The starting design is an antibody Fv modelled against a DUF2187 domain-containing protein.

Target: MSNFNGMVTPVVPSDAGKDFAVDTHVTFLVHGQPQTGVVTKQLKNAAVVEIDETQKNNHLMVHSNGVIVINYKQLKKI

Starting design: VH: QVQLVQSGAEVKKPGSSVKVSCKASGGNFTDSSIHWVRQAPGQGLEWIGRIYVRSGLTNYNQKFKGRATITADKSTSTAYMELSSLRSEDTAVYYCARQLLKPGRYFQYWGQGTLVTVSS VL: QIQLTQSPSSLSASVGDRVTITCSASSSIQLVYWYQQKPGKAPKAWIYYTDNLNSGVPSRFSGSGSGTDYTLTISSLQPEDFATYYCQQANNSPVTFGGGTKVEIK

Predicted structure:
């Protein structure tokens, strides 16, 4: 029931993450602007999302380097 | 397969400038960002900046603000980094590193490095 | 700017040893990347997103951590693993690297 056995275990998503498996398409806000992307990894309370490039989000793509970590509660499936 | 081939070693005097080239092959050059990272002899890695090739937008480490200029030429699939007002502490191996746009996995592909020596 | 402190700066180990390298961030970050570099060569991408092995990286390597504390572990050191390992963050600009950990043969 503890991690004292020394085994490295995969991170298990919380209940909020159940709908956001890898390869799920999602929408979210960055500074109030809608963005879309694809979940590439699940953390406990957040997803690693690779952002879809648009004609309007070049600055976000440069500063984020195309990837963002977003809390599951701020994601919606599309 | 992605390859990055850099220009040859340079010997420069203090106060001058150097321009290092990085020719990419494989993959879609426009869909990538090109980063520049340097390593002084016996030292660690230091990020200089990046260019997002599609838009031409750049982002620099503030340490190099005003001295470093990163550009890309889509027609030749070549990125450049120019460093001005050179000092002896700028002696380093300069690497270009390519990140494919979608995965955000950072420095998957590296050039062979370009030694820039700054000495009087 | 986020500073990454690697520990130890160097270590000597024998083939078969378990090796753990730590990377501590000056403030909380979300993801760490690891690189292997051999003398005279460019770094190689080793681990991305904290614990994902790059293609061709042996399964004896693992990554873990969260917040400010991250590790790279080699479960049974092999002769080809003698190199310098760097951690990297991009949670905040500028991108920063740890100072490196040199793994040497004992």
């Amino acid at each position: 029931m503890s991690n004292f056995n020394g085994m490295v275990t995969p991170v298990v998503p919380s209940d909020a993450g159940k709908d956001f498996a890898v390869d799920t398409h999602v929408t979210f806000l960055v500074h109030g602007q809608p963005q879309t992307g694809v979940v590439t990894k699940q953390l406990k309370n957040a997803a690693v999302v690779e952002i879809d490039e648009t004609q309007k989000n070049n600055h976000l793509m440069v500063h984020s380097n195309g990837v963002i970590v977003i809390n599951y509660k701020q994601l919606k499936k599309i | 397969q992605v390859q990055l081939v850099q220009s040859g070693a340079e010997v420069k005097k203090p106060g001058s400038s150097v321009k290092v080239s990085c020719k990419a092959s494989g993959g879609n050059f426009t869909d990538s960002s090109i980063h520049w990272v340097r390593q002084a002899p016996g030292q660690g890695l230091e990020w200089i900046g990046r260019i997002y090739v599609r838009s031409g937008l750049t982002n620099y480490n503030q340490k190099f603000k005003g001295r470093a200029t990163i550009t890309a030429d889509k027609s030749t699939s070549t990125a450049y980094m120019e460093l001005s007002s050179l000092r002896s502490e700028d002696t380093a191996v300069y690497y270009c590193a390519r990140q494919l746009l979608k995965p955000g996995r950072y420095f998957q592909y590296w050039g062979q490095g370009t030694l820039v020596t700054v000495s009087s | 700017q986020i500073q990454l402190t690697q520990s130890p700066s160097s270590l000597s180990a024998s083939v078969g040893d378990r090796v753990t390298i730590t990377c501590s961030a000056s403030s909380s970050i979300q993801l760490v990347y690891w690189y292997q570099q051999k003398p005279g060569k460019a770094p190689k991408a080793w681990i991305y997103y904290t614990d994902n092995l790059n293609s061709g990286v042996p399964s004896r390597f693992s990554g873990s951590g969260s917040g400010t504390d991250y590790t790279l572990t080699i479960s049974s050191l092999q002769p080809e693993d003698f190199a310098t390992y760097y951690c990297q963050q991009a949670n905040n600009s500028p991108v920063t690297f740890g100072g490196g950990t040199k793994v040497e043969i004992k």

Every structure and outcome here is a computed prediction, plausible but untested by experiment. Numbering is sequential along each chain. Binder residues are labelled heavy or light, and all others are the target's.

Heavy CDR-H2 lies against the target's helical Asn58, Met61 and Val62 and reaches Glu53 in a loop, while CDR-H3 meets Asn65. The light chain covers strand residues, including Val48 and Val69, and holds Lys41 through CDR-L2.

## Mutant 1

With heavy Y52K + N59L + Y106N, engagement with the target likely fades sharply. Heavy Tyr52 starts out hydrogen-bonded to Glu53 and resting against Met61 and Val62, with heavy Tyr106 against Asn65. The mutant has no reliable pose, perhaps because both rings are gone.

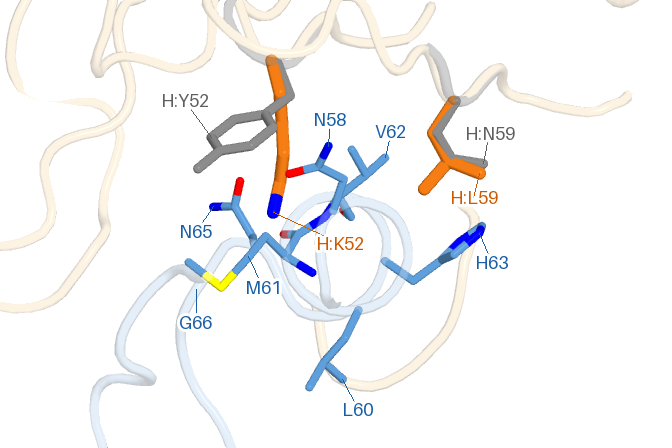
Heavy Y52K + N59L overlaid on the earlier pose near Met61, Val62 and His63, with old side chains gray, new ones orange and target residues blue. Here and below, any dashes link polar atoms that lie close in one sampled model; some don't hold up in repeat predictions, and the text doesn't count them.

## Mutant 2

Heavy L101F + light Q30Y yields a much looser predicted binder. In the incumbent, the best design so far, heavy Leu101 grazes Glu53 and light Gln30 lies against Val69. No dependable pose emerges, so the added rings may fit poorly.

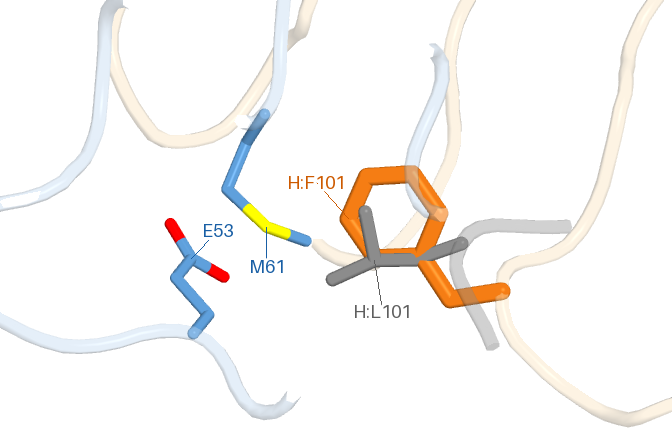
Heavy L101F overlaid near Glu53 and Met61.

## Mutant 3

Following heavy L101Q + heavy G104V + light Y49W, predicted binding is far worse than the incumbent's. Light Tyr49 nestles among Thr40, Lys41, Val48 and Val67 and hydrogen-bonds to Glu50, which heavy Gly104 skims. Extra bulk could crowd either site, though the new pose is uncertain.

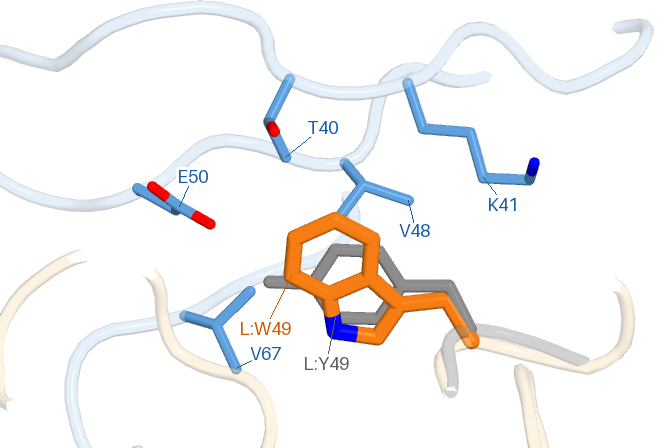
Light Y49W overlaid near Thr40, Lys41, Val48 and Glu50.

## Mutant 4

The light Y33R + Y49F + N52Q mutant's engagement likely drops steeply. Light Tyr33 has no stable contact to lose, but phenylalanine lacks tyrosine's hydroxyl for Glu50, and glutamine lengthens the amide that binds Lys41. Without a trustworthy pose, the cause stays open.

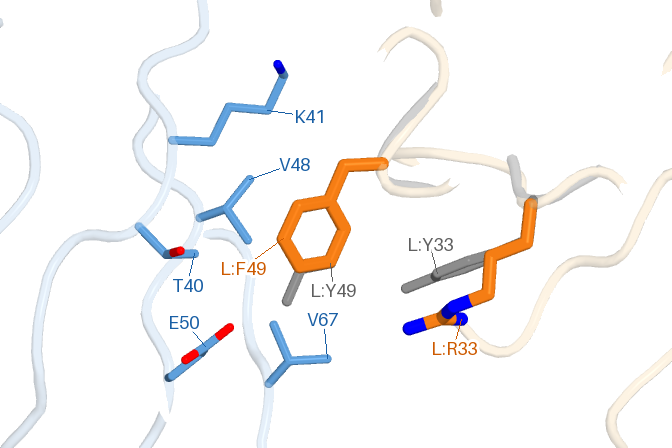
Light Y49F + Y33R overlaid near Lys41, Glu50 and Val67.

## Mutant 5

Heavy Y52K + R54E is predicted to give a far looser binder. Both original CDR-H2 residues engage Glu53, heavy Arg54 by a salt bridge. The mutant cannot be placed reliably, plausibly because it loses a ring and sets one acid beside another.

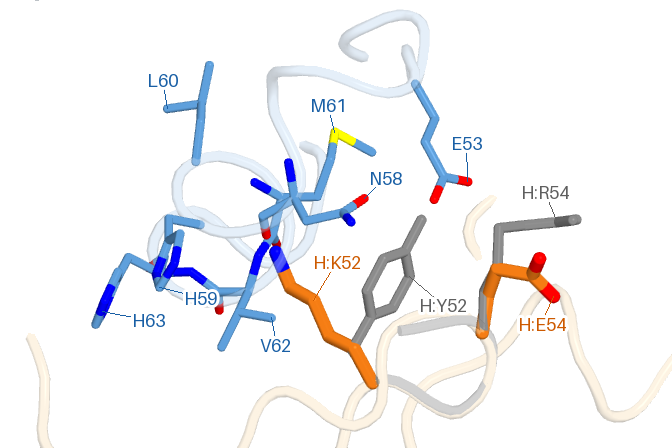
Heavy Y52K + R54E overlaid near Glu53, Met61 and Val62.

## Mutant 6

After heavy R54Y + S55G + N59D, the target is expected to be bound about as well as by the incumbent, which stays. Heavy Tyr54 replaces the Glu53 salt bridge with packing. Heavy Gly55 only brushes Asn58, which heavy Tyr52 now contacts, and heavy Asp59 remains peripheral. The salt bridge appears replaceable here.

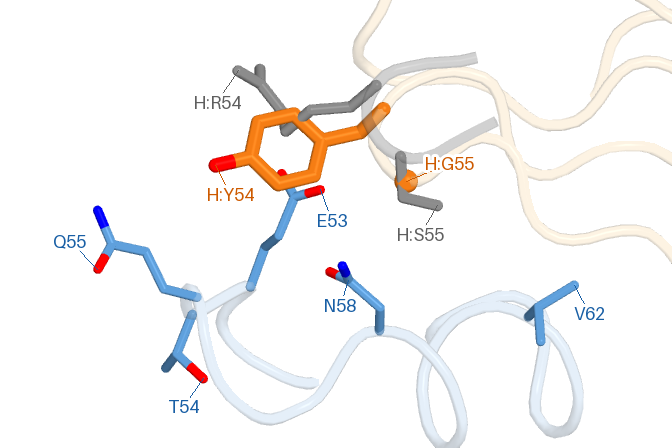
Heavy R54Y + S55G near Glu53 and Asn58.

## Mutant 7

With heavy L101Y + K102D + R105I, engagement likely weakens greatly. The original CDR-H3 residues only skim Glu53, Glu50 and Thr40, and no clear pose results, so contacts explain little. Removing two positive charges and adding an acid may suit this acidic patch poorly.

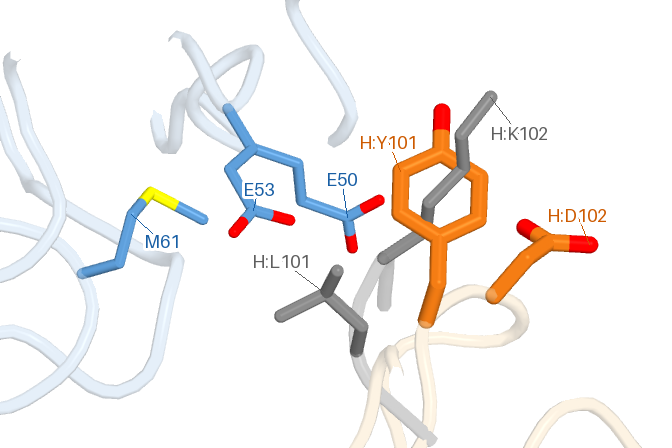
Heavy L101Y + K102D overlaid near Glu50 and Glu53.

## Mutant 8

Heavy T58I + light Q30I + light L31Y yields much looser modelled binding. Heavy Thr58 has no lasting contact, whereas light Gln30 and Leu31 together cover Val69 and Val48. The new pose is unresolved; tyrosine may be too large where leucine meets these valines.

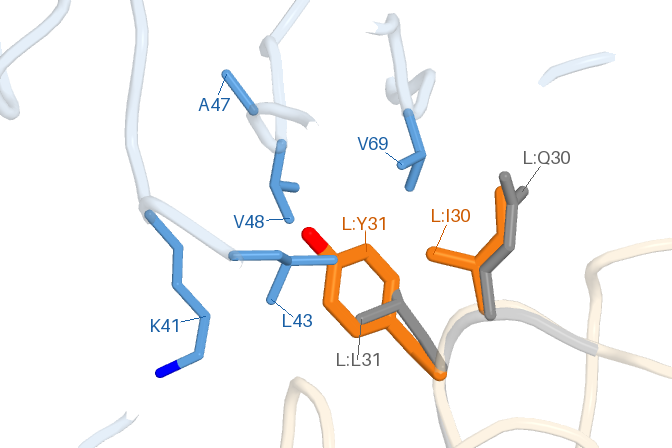
Light L31Y + Q30I overlaid near Val48 and Val69.

## Mutant 9

Following heavy N59L + L101I, predicted binding is far better, and this mutant becomes the incumbent. Heavy Leu59 settles against His63, which asparagine only grazes, while heavy Ile101 gives up a faint touch on Glu53. Heavy Arg50 gains a hydrogen bond to the His63 backbone and packing against Asn65. A closer fit there may explain the gain, but neither mutation is tested alone.

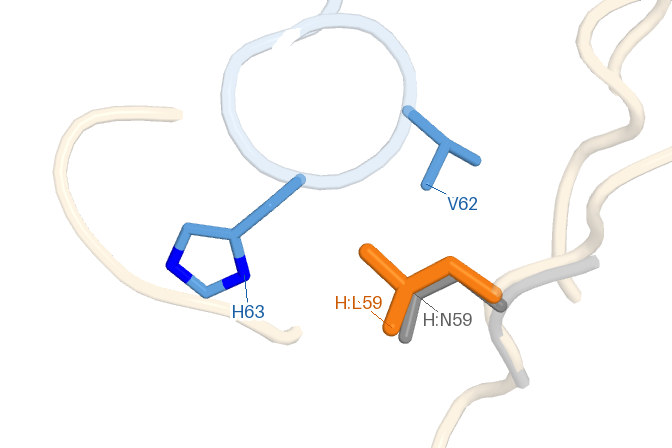
Heavy N59L beside Val62 and His63.

## Mutant 10

With heavy L59N + P103K + R105G, engagement likely intensifies, making this the incumbent, with heavy Ile101 retained. The pose shifts, and the restored heavy Asn59 meets Val62 instead of His63. Heavy Lys103 loses proline's contacts with Asn65 and just brushes Glu50, while heavy Gly105 surrenders arginine's bonds to Thr40 and Glu50.

Heavy Arg50 trades its bonds to the Val62 and His63 backbones for one to Asn65, which heavy Ser33 releases. Heavy Tyr52 gains hydrogen bonds to the Met61 and Gly66 backbones. Removing proline and adding glycine may free CDR-H3 to allow this seating.

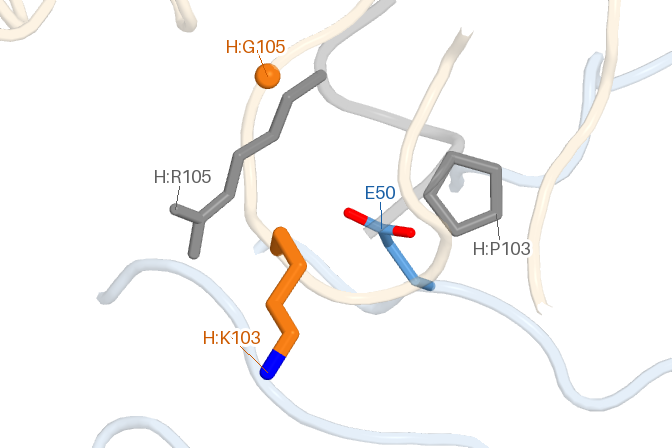
Heavy P103K + R105G near Glu50, with the old binder overlaid on the new pose.

## Mutant 11

Heavy T58M + light Q30L + light S93Y yields a far looser predicted binder. Heavy Thr58 skims Val62, light Gln30 meets Val69, and light Ser93 sits against His63, their backbones hydrogen-bonded. Tyrosine might obstruct that close approach, but no firm pose confirms it.

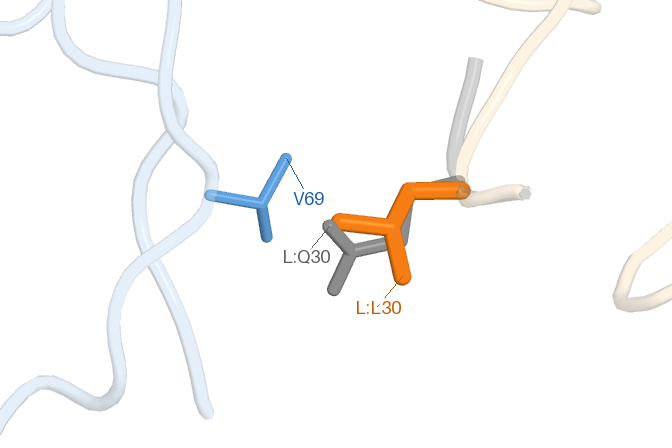
Light Q30L overlaid near Val69.

## Mutant 12

After light D51Q + N92S + S93K, the target is expected to be bound far worse. Neutral glutamine cannot keep light Asp51's salt bridge to Lys41, and the two CDR-L3 mutations may disturb that loop's backbone bonds to Asn65 and His63. The mutant's placement is uncertain.

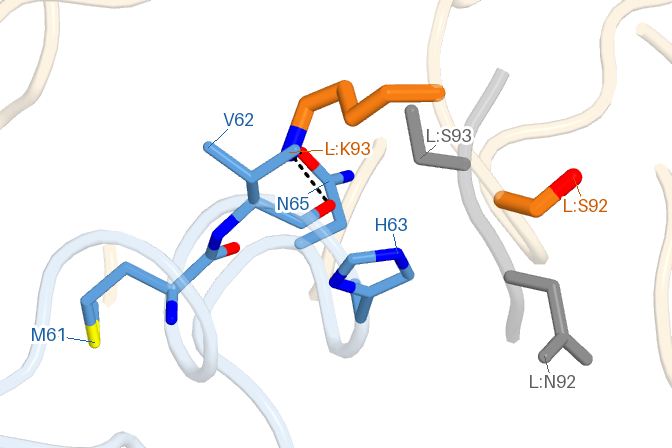
Light S93K + N92S near His63 and Asn65.

## Mutant 13

With heavy Y106F + light N91M + light S93N, engagement likely fades markedly. The first two positions lose faint touches on Asn65, and light Asn93 loses serine's backbone bond to His63. In the shifted pose, heavy Arg54 regains its Glu53 salt bridge, but heavy Ser55 releases Glu53 and heavy Tyr52 loses its Met61 and Gly66 bonds, apparently a poor exchange.

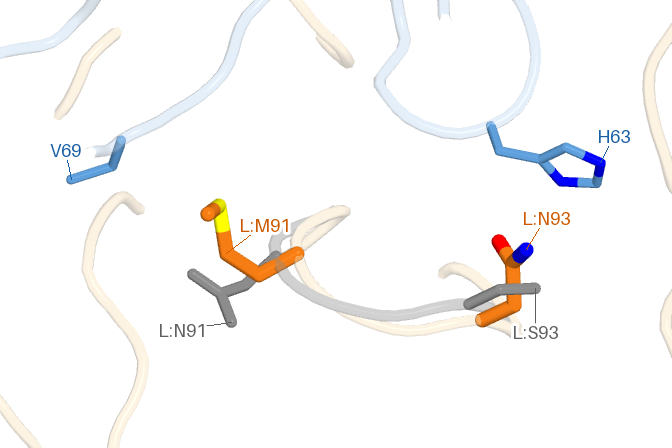
Light S93N + N91M near His63 and Val69, with the old binder overlaid on the new pose.

## Mutant 14

Light L31T + Y49A gives a much looser binder in the model. Light Leu31 covers Val48 and Val69, while light Tyr49 lies against Val48 and bonds to Thr40, Lys41 and Glu50. No convincing pose remains, and the smaller side chains probably leave these strands underpacked.

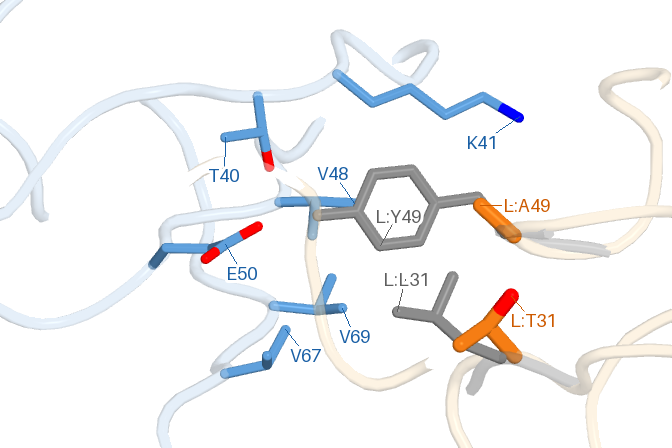
Light Y49A + L31T overlaid near Thr40, Val48, Glu50 and Val69.

## Mutant 15

Following heavy R50Y + S55L, computed binding is far worse. Heavy Tyr50 bonds to the Val62 backbone in place of Asn65, and heavy Leu55, lacking serine's hydroxyl, leaves Glu53 to lie against Asn58. The pose moves and heavy Tyr52 loses its Met61 and Gly66 bonds, suggesting that these polar contacts support one another.

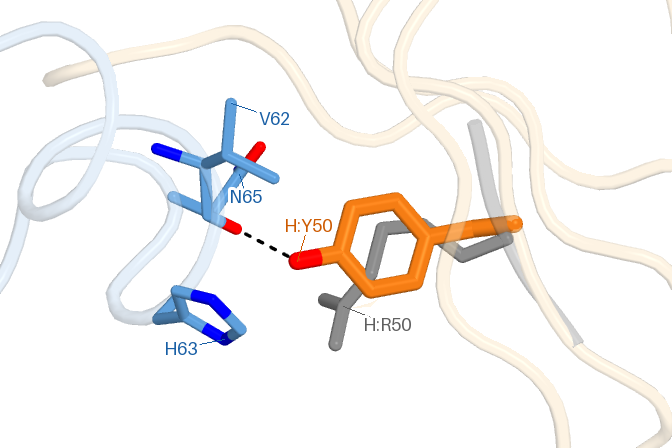
Heavy R50Y near Val62, His63 and Asn65, with the old binder overlaid on the new pose.

## Mutant 16

With heavy S55N + light N52Q + light V95N, engagement likely falls sharply. Heavy Asn55 loses the Glu53 hydrogen bond, light Gln52 scarcely holds Lys41, and light Asn95 drops a marginal Asn65 contact. The pose shifts, again breaking heavy Tyr52's bonds to the target backbone. Side-chain length seems to matter alongside polarity.

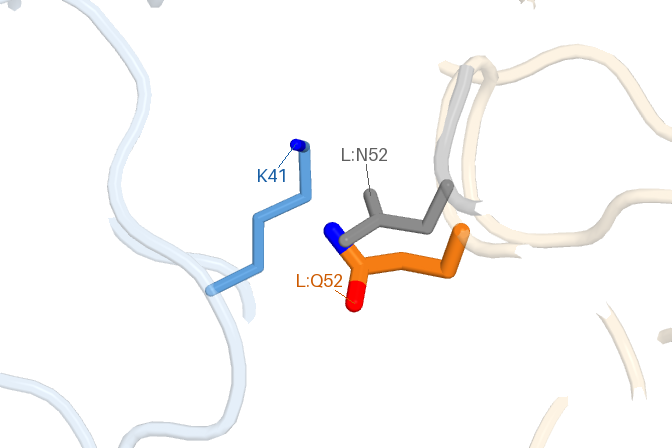
Light N52Q beside Lys41.

## Mutant 17

Heavy S55Q + T58Y yields a far looser predicted binder. Heavy Gln55 exchanges the Glu53 bond for packing against Asn58, and heavy Tyr58 loses threonine's slight touch on Val62. The bonds from heavy Tyr52 to Met61 and heavy Gly104 to Glu50 also disappear. Glutamine may be too long for serine's role.

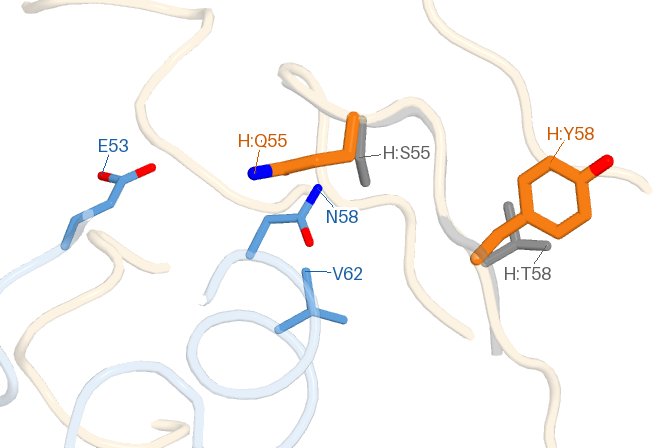
Heavy S55Q + T58Y near Glu53, Asn58 and Val62, with the old binder overlaid on the new pose.

## What the predictions favor

The best design is mutant 10, which differs from the start by heavy L101I + P103K + R105G and is predicted to bind far better, with a confidently modelled interface.

Final design: VH: QVQLVQSGAEVKKPGSSVKVSCKASGGNFTDSSIHWVRQAPGQGLEWIGRIYVRSGLTNYNQKFKGRATITADKSTSTAYMELSSLRSEDTAVYYCARQLIKKGGYFQYWGQGTLVTVSS VL: QIQLTQSPSSLSASVGDRVTITCSASSSIQLVYWYQQKPGKAPKAWIYYTDNLNSGVPSRFSGSGSGTDYTLTISSLQPEDFATYYCQQANNSPVTFGGGTKVEIK

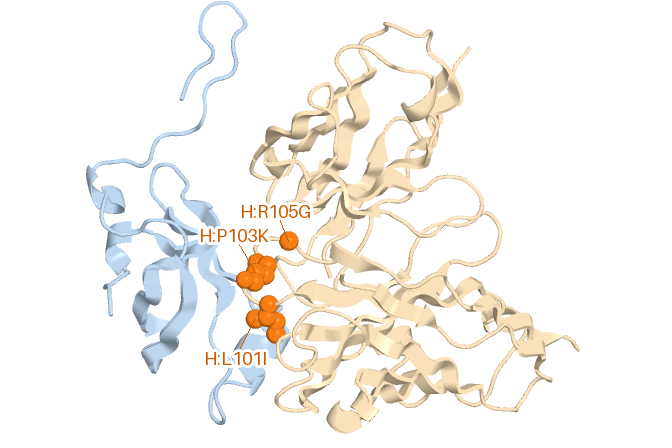
The final complex, with the target pale blue, the binder pale orange and the side chains of heavy L101I + P103K + R105G as orange spheres.

Because every mutant combines mutations, preferences at single positions are inferences. On the target's strands, the predictions favor light Tyr49 for both packing and hydrogen bonding, medium-sized light Gln30 and Leu31 over the valines, and an acid and a short amide, light Asp51 and Asn52, at Lys41. Light Ala90, Asn92 and Ser93 offer their backbones to Asn65 and His63.

On the heavy chain, they favor a long hydrogen-bond donor, heavy Arg50, at Asn65, an aromatic heavy Tyr52 bonding to the Met61 and Gly66 backbones, and a small hydroxyl, heavy Ser55, at Glu53. Heavy Leu57 and Asn59 cover Val62. A presumably flexible CDR-H3 offers its backbone to Glu50 and pairs the positive heavy Lys102 with Asp52.

They disfavor combinations that resize the light residues on the strands, enlarge heavy Ser55 or light Ser93, or bring acids toward Glu50 and Glu53.